Shaping a minibinder against an alphaproteobacterial oxidoreductase

The binder covers a mixed surface on its target, an oxidoreductase from Alphaproteobacteria. The site is built mostly from loops, where phenylalanines and other nonpolar side chains lie alongside charged residues and exposed backbone. The 71-residue minibinder meets it with helix 2, helix 3 and the loop between them. All structures and binding outcomes here are predicted by computer, and none has been measured.

Target sequence: MFKHTVKDVFTPAECAEIIALAENAEMTDGGLVGGVQHAIRRARISWLDDQGSAAFVMDRILATVAAANREAFQFDITDFKERLQVAAYDETDEGHYDWHSDIGDGPIARQRKLTIVVQLTPPAHYDGGSLDLDLGSTKWSAPREQGSATLFASFMLHRVTPVSSGRRYSLTCWCHGPSFR

Starting binder: MDKEELLRIFKYSDLEQAYEIIKFGLKAGLSEEQTLKMLKHFNPEFYKIFIKYLENGGSFEDFLEEFEDFF

Each trial alters the current lead, the best binder so far. Substitutions always refer to the binder.

The first trial is p.Phe42Lys in helix 3, where the phenylalanine only grazes target Arg110. Computed binding goes up, and this becomes the current lead. Lys42 forms a salt bridge with target Asp105, rests against Ile103 and hydrogen bonds to its backbone. Elsewhere, binder Glu16 gains a salt bridge to target Arg181, while binder Gln17 loses packing. Lysine probably suits this spot because it offers both a nonpolar stem and a positive tip.

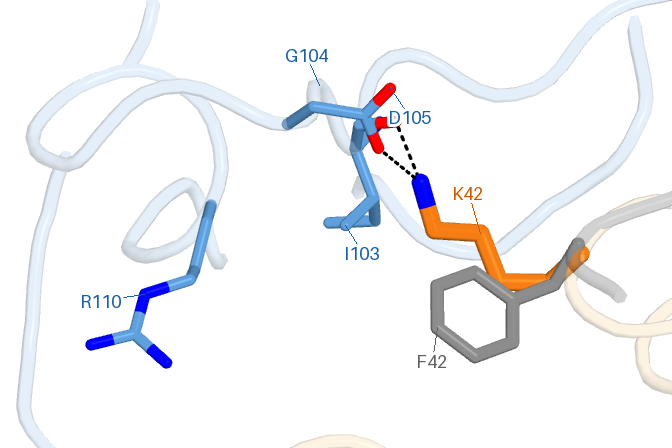
The site of p.Phe42Lys, with the old side chain gray, the new one orange, and target Ile103, Gly104, Asp105 and Arg110 blue. Here and below, any dashes link polar atoms that lie close in one sampled model; a bond that most other predictions lack is treated as absent in the text.

Next comes p.Glu16Gly/p.Glu20Met/p.Lys23Glu in helix 2. Glu16 pairs with target Arg181, and Lys23 lies against target Phe180 and Arg181. Glu20 forms a salt bridge with target Lys113, touches Phe155, Ser179 and Phe180, and hydrogen bonds to the Phe180 backbone. Predicted affinity is far lower, and the variant is dropped. It cannot be placed reliably on the target, so its contacts are unknown. Lost polar bonds or a helix weakened by glycine could contribute, but the effects cannot be separated.

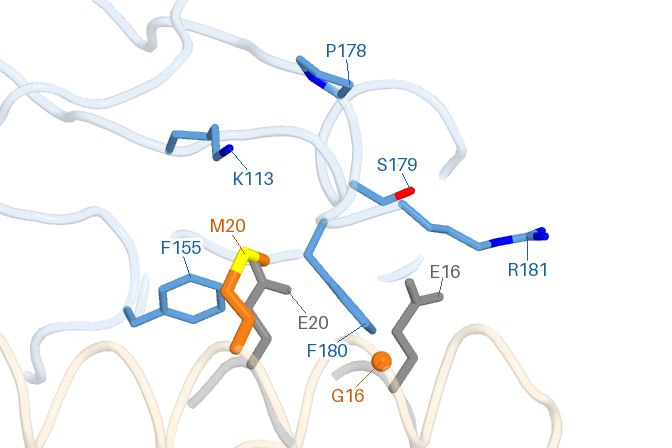
Substitutions p.Glu20Met and p.Glu16Gly beside target Lys113, Phe155, Phe180 and Arg181.

In the connecting loop, p.Leu30Phe replaces a leucine that touches target Phe2 and Met156. The modelled interface deteriorates sharply, so leucine stays. Phe30 reaches the same partners, but binder Met38 loses target Met156, binder Lys42 loses its packing against target Ile103, and the salt bridge from binder Glu16 disappears. Despite some new contacts from helix 2, the rigid ring may seat the binder less well.

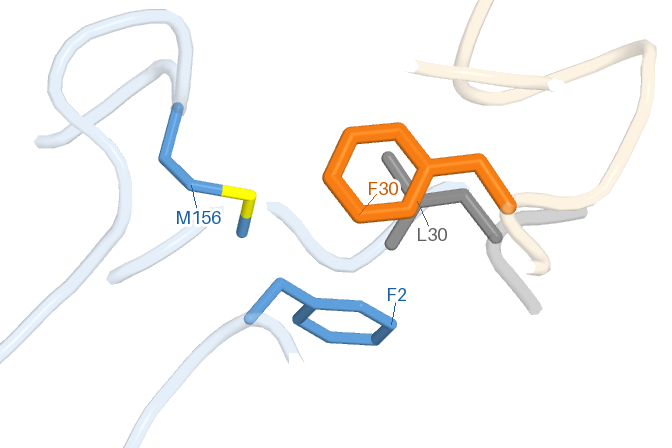
Substitution p.Leu30Phe beside target Phe2 and Met156.

With p.Leu64Val, the change falls in helix 5, on a residue with no lasting target contact. Computed binding is essentially unchanged, and the current lead stands. Valine makes no lasting contact either, as might be expected away from the interface.

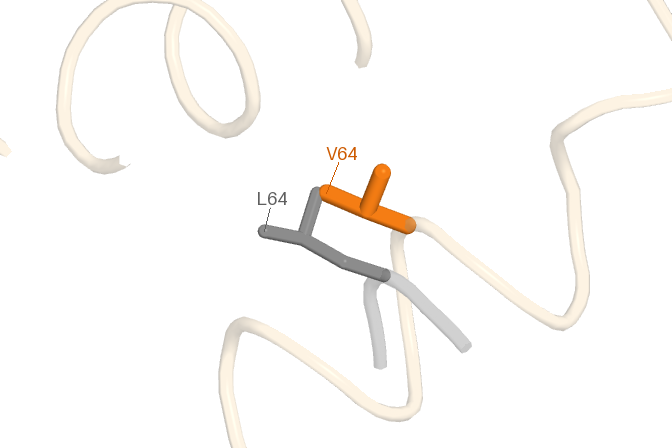
Substitution p.Leu64Val, with no target residue near enough to draw.

Back in helix 2, p.Ser13Asp alters a serine that just brushes target Arg110. The variant comes out about level in the prediction and is not kept. Asp13 makes a backbone hydrogen bond with that arginine, but no salt bridge appears. Placing opposite charges near each other does not guarantee that they pair.

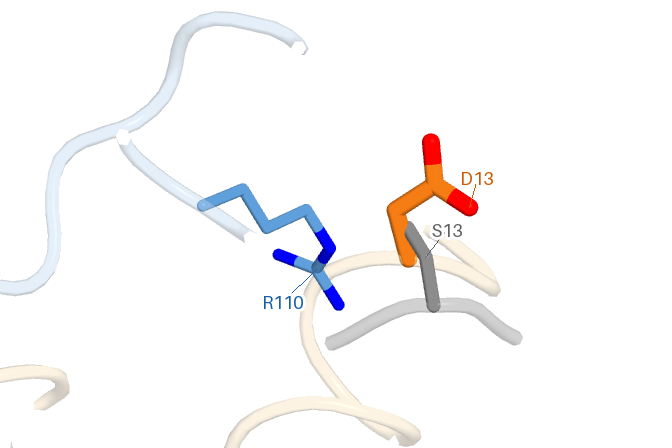
Substitution p.Ser13Asp beside target Arg110.

The following trial is p.Gln17Val/p.Gln34Leu/p.His41Thr. Gln17 in helix 2 lightly touches target Ile103 and Phe155. In helix 3, Gln34 meets target Leu135 and hydrogen bonds to the Asp134 backbone, while His41 rests on target His100 and Leu157. Predicted affinity is higher, and all three substitutions are carried forward. Val17 contacts target Arg110, Leu34 lies along target Asp134, Leu135 and Gly136, and Thr41 keeps target Leu157, which binder Lys37 and Met38 now also reach. Better nonpolar packing is a plausible cause, although no single substitution can take the credit.

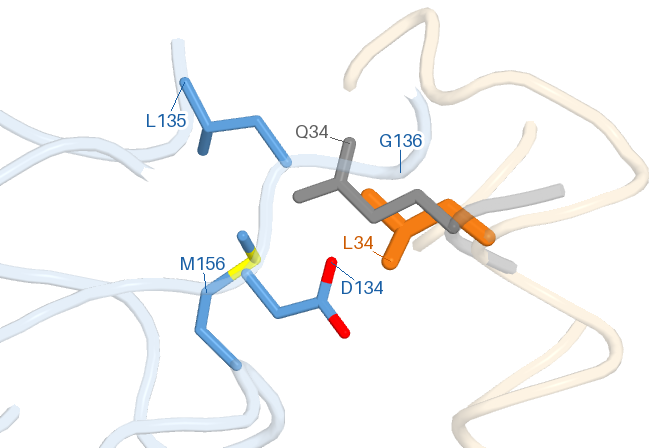
Substitution p.Gln34Leu beside target Asp134, Leu135, Gly136 and Met156.

Consider now p.Glu20Gln/p.Ile21Glu/p.Lys27Ala, all in helix 2. Glu20 engages target Lys113, Phe155, Ser179 and the Phe180 backbone, Ile21 sits against target Phe155, and Lys27 skims target Arg181. Computed binding goes down steeply, and the set is discarded. No dependable bound arrangement emerges. Putting a carboxylate against a phenylalanine face is probably costly, as may be removing the charge at position 20, but neither is tested alone.

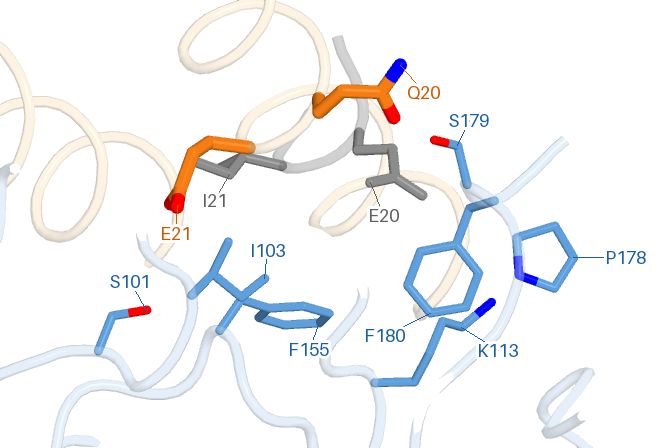
Substitutions p.Glu20Gln and p.Ile21Glu near target Ile103, Lys113, Phe155 and Phe180.

The trial p.Ser13Leu/p.Glu16Asp/p.Ala28Lys spans helix 2. Ser13 rests against target Arg110, while Glu16 and Ala28 make only glancing contact with target Ser179 and Phe2, respectively. This combination is expected to reduce affinity and is set aside. Leu13 has no stable partner, Asp16 forms a salt bridge with target Arg110, and Lys28 reaches target Phe75 and Phe180. Lost packing against the arginine, or a charge placed among aromatic rings, may outweigh the new contacts.

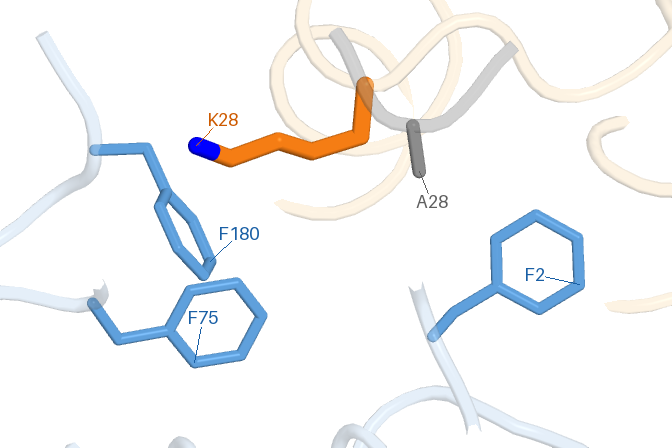
Substitution p.Ala28Lys beside target Phe2, Phe75 and Phe180.

Returning to the loop, p.Leu30Ala shortens the leucine, which now touches only target Phe2. The variant comes out behind in the prediction, and leucine is retained. Ala30 still meets Phe2, and binder Ala28 and Leu34 also close in on it, but Leu34 loses target Asp134 and binder Lys37 loses target Leu157. A methyl group may leave space that the helices shift to fill.

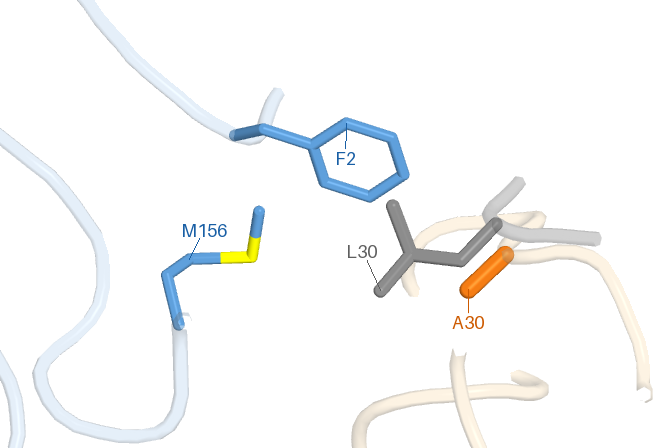
Substitution p.Leu30Ala beside target Phe2 and Met156.

In helix 3, p.Leu34Phe enlarges the side chain lying along target Asp134, Leu135 and Gly136. Predicted affinity is much lower, so the current lead is unchanged. Phe34 keeps those partners and adds target Met156, so the contacts alone do not explain the loss. The ring may simply be a poor shape for this space.

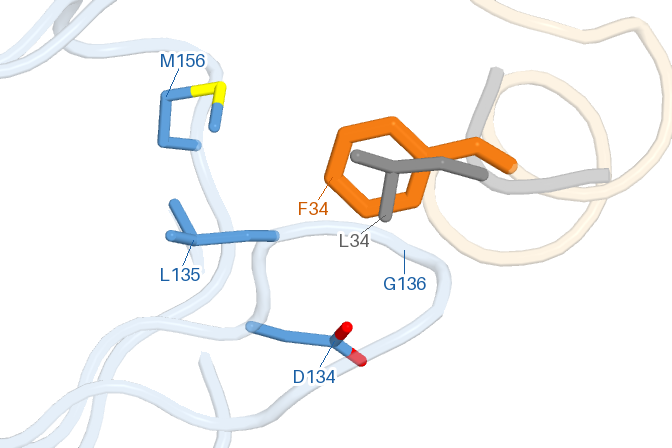
Substitution p.Leu34Phe beside target Asp134, Leu135, Gly136 and Met156.

The substitution p.Asp14Thr changes a helix 2 aspartate that has no persistent target contact. The modelled interface improves, and this variant becomes the current lead. Thr14 hydrogen bonds to target Asp105. Elsewhere, binder Glu16 pairs with target Arg110, Val17 reaches target Ile103, and Lys42 bonds to the backbone of target Ser101. A likely explanation is that a neutral hydroxyl can approach Asp105 where a carboxylate would be repelled.

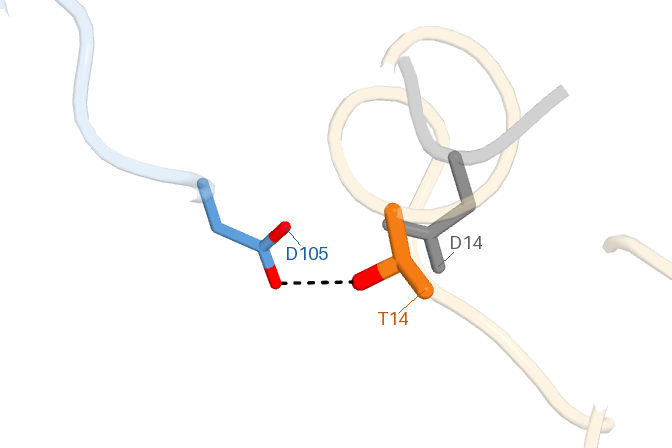
Substitution p.Asp14Thr beside target Asp105.

With p.Leu30Tyr, a phenol ring replaces the loop leucine resting on target Phe2. Computed binding goes down, and the change is not adopted. Tyr30 touches target Phe2 and Met156, but binder Phe24 loses Met156, and binder Lys37 and Met38 lose target Leu157. As with phenylalanine, a ring here seems to disturb packing elsewhere.

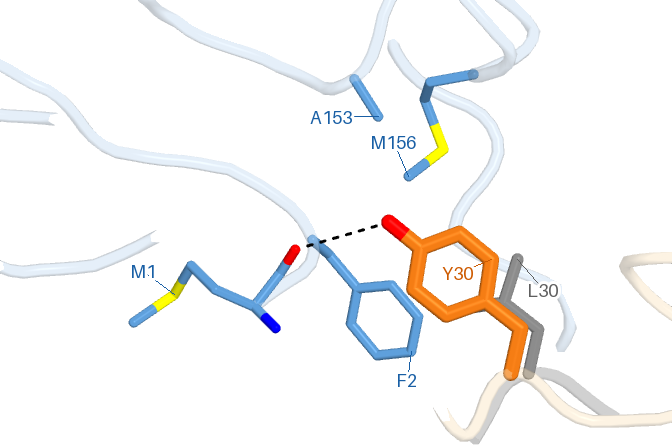
Substitution p.Leu30Tyr beside target Met1, Phe2, Ala153 and Met156.

At the same position, p.Leu30Asp exchanges the leucine against target Phe2 for a short acidic residue. It comes out far behind in the prediction, and leucine again stays. Asp30 still touches Phe2, while binder Lys37 loses target Leu157. The carboxylate probably gives up water beside the nonpolar ring without finding a charged partner in return.

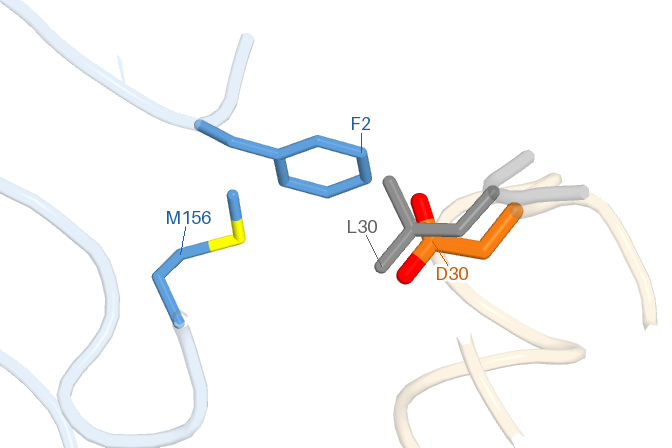
Substitution p.Leu30Asp beside target Phe2 and Met156.

Another helix 2 trial is p.Thr14Asn/p.Glu20His/p.Lys27Glu. Thr14 hydrogen bonds to target Asp105. Glu20 lies against target Phe155 and Ser179, bonding to Ser179 and the Phe180 backbone, and Lys27 touches target Arg181 and bonds to its backbone. Together the substitutions are expected to reduce affinity greatly, and none is kept. The predicted placement is too uncertain to read contacts from. Every trial that replaces Glu20 ends this way, which suggests that it matters, though other substitutions always accompany it.

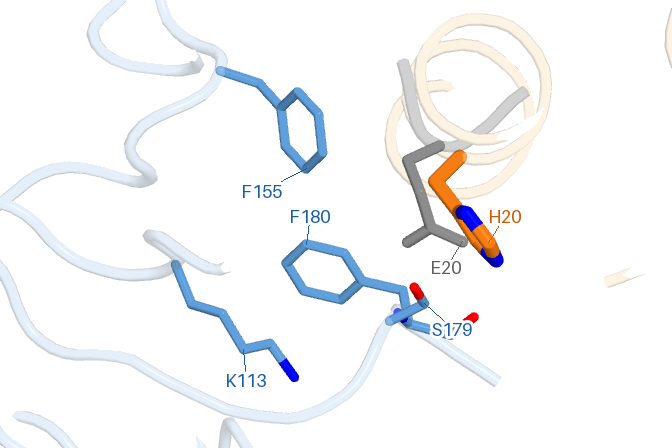
Substitution p.Glu20His beside target Lys113, Phe155, Ser179 and Phe180.

The trial p.Leu34Ala trims the helix 3 leucine that covers target Asp134, Leu135 and Gly136. The modelled interface deteriorates markedly, and the variant is dropped. Ala34 reaches only Leu135, and binder Thr14 and Lys23 lose their hydrogen bonds to target Asp105 and Phe180. Taken with the phenylalanine result, this suggests a space that alanine underfills and an aromatic ring fits badly.

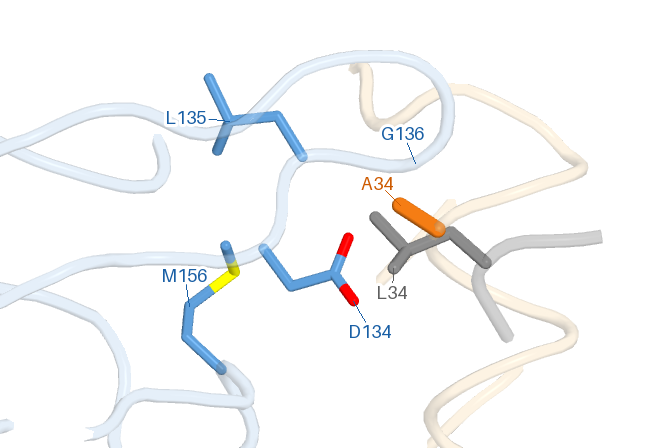
Substitution p.Leu34Ala beside target Asp134, Leu135, Gly136 and Met156.

The best design overall carries p.Asp14Thr/p.Gln17Val/p.Gln34Leu/p.His41Thr/p.Phe42Lys. It comes out far ahead of the starting binder in the prediction, and its interface is modelled with confidence.

Final binder: MDKEELLRIFKYSTLEVAYEIIKFGLKAGLSEELTLKMLKTKNPEFYKIFIKYLENGGSFEDFLEEFEDFF

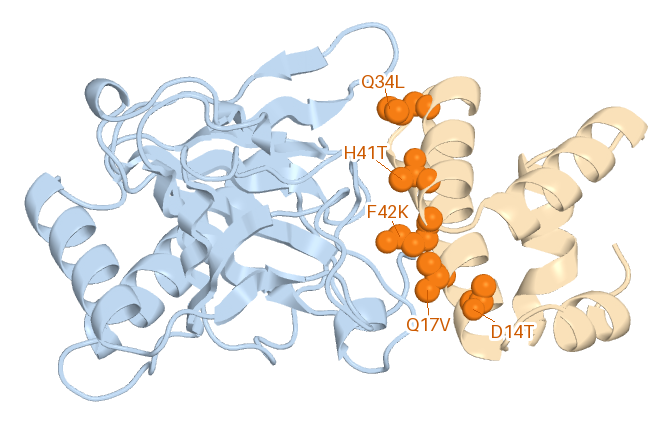
The whole final complex, with the target pale blue, the binder pale orange and side chains that differ from the start as orange spheres.

For this target, the predictions favor a closely fitted nonpolar center. Binder Ile21, Phe24 and Met38 gather around target Phe155, although none is tested alone. The clearest preferences are for leucine at binder position 30, against target Phe2, and at position 34, along target Asp134 to Gly136. Val17 and Thr41 are supported only as a group with Leu34.

Around that center, the predictions favor matched polar groups: a lysine at binder position 42 and a small neutral hydroxyl at position 14, both facing target Asp105. They also support keeping binder Glu20, Lys23 and Lys27 against target Ser179 to Arg181, though that evidence comes from combined substitutions. They argue against alanine or aromatic rings at positions 30 and 34, against an acid at position 30 and, less certainly, against charges at positions 21 and 28, which face the target's phenylalanines.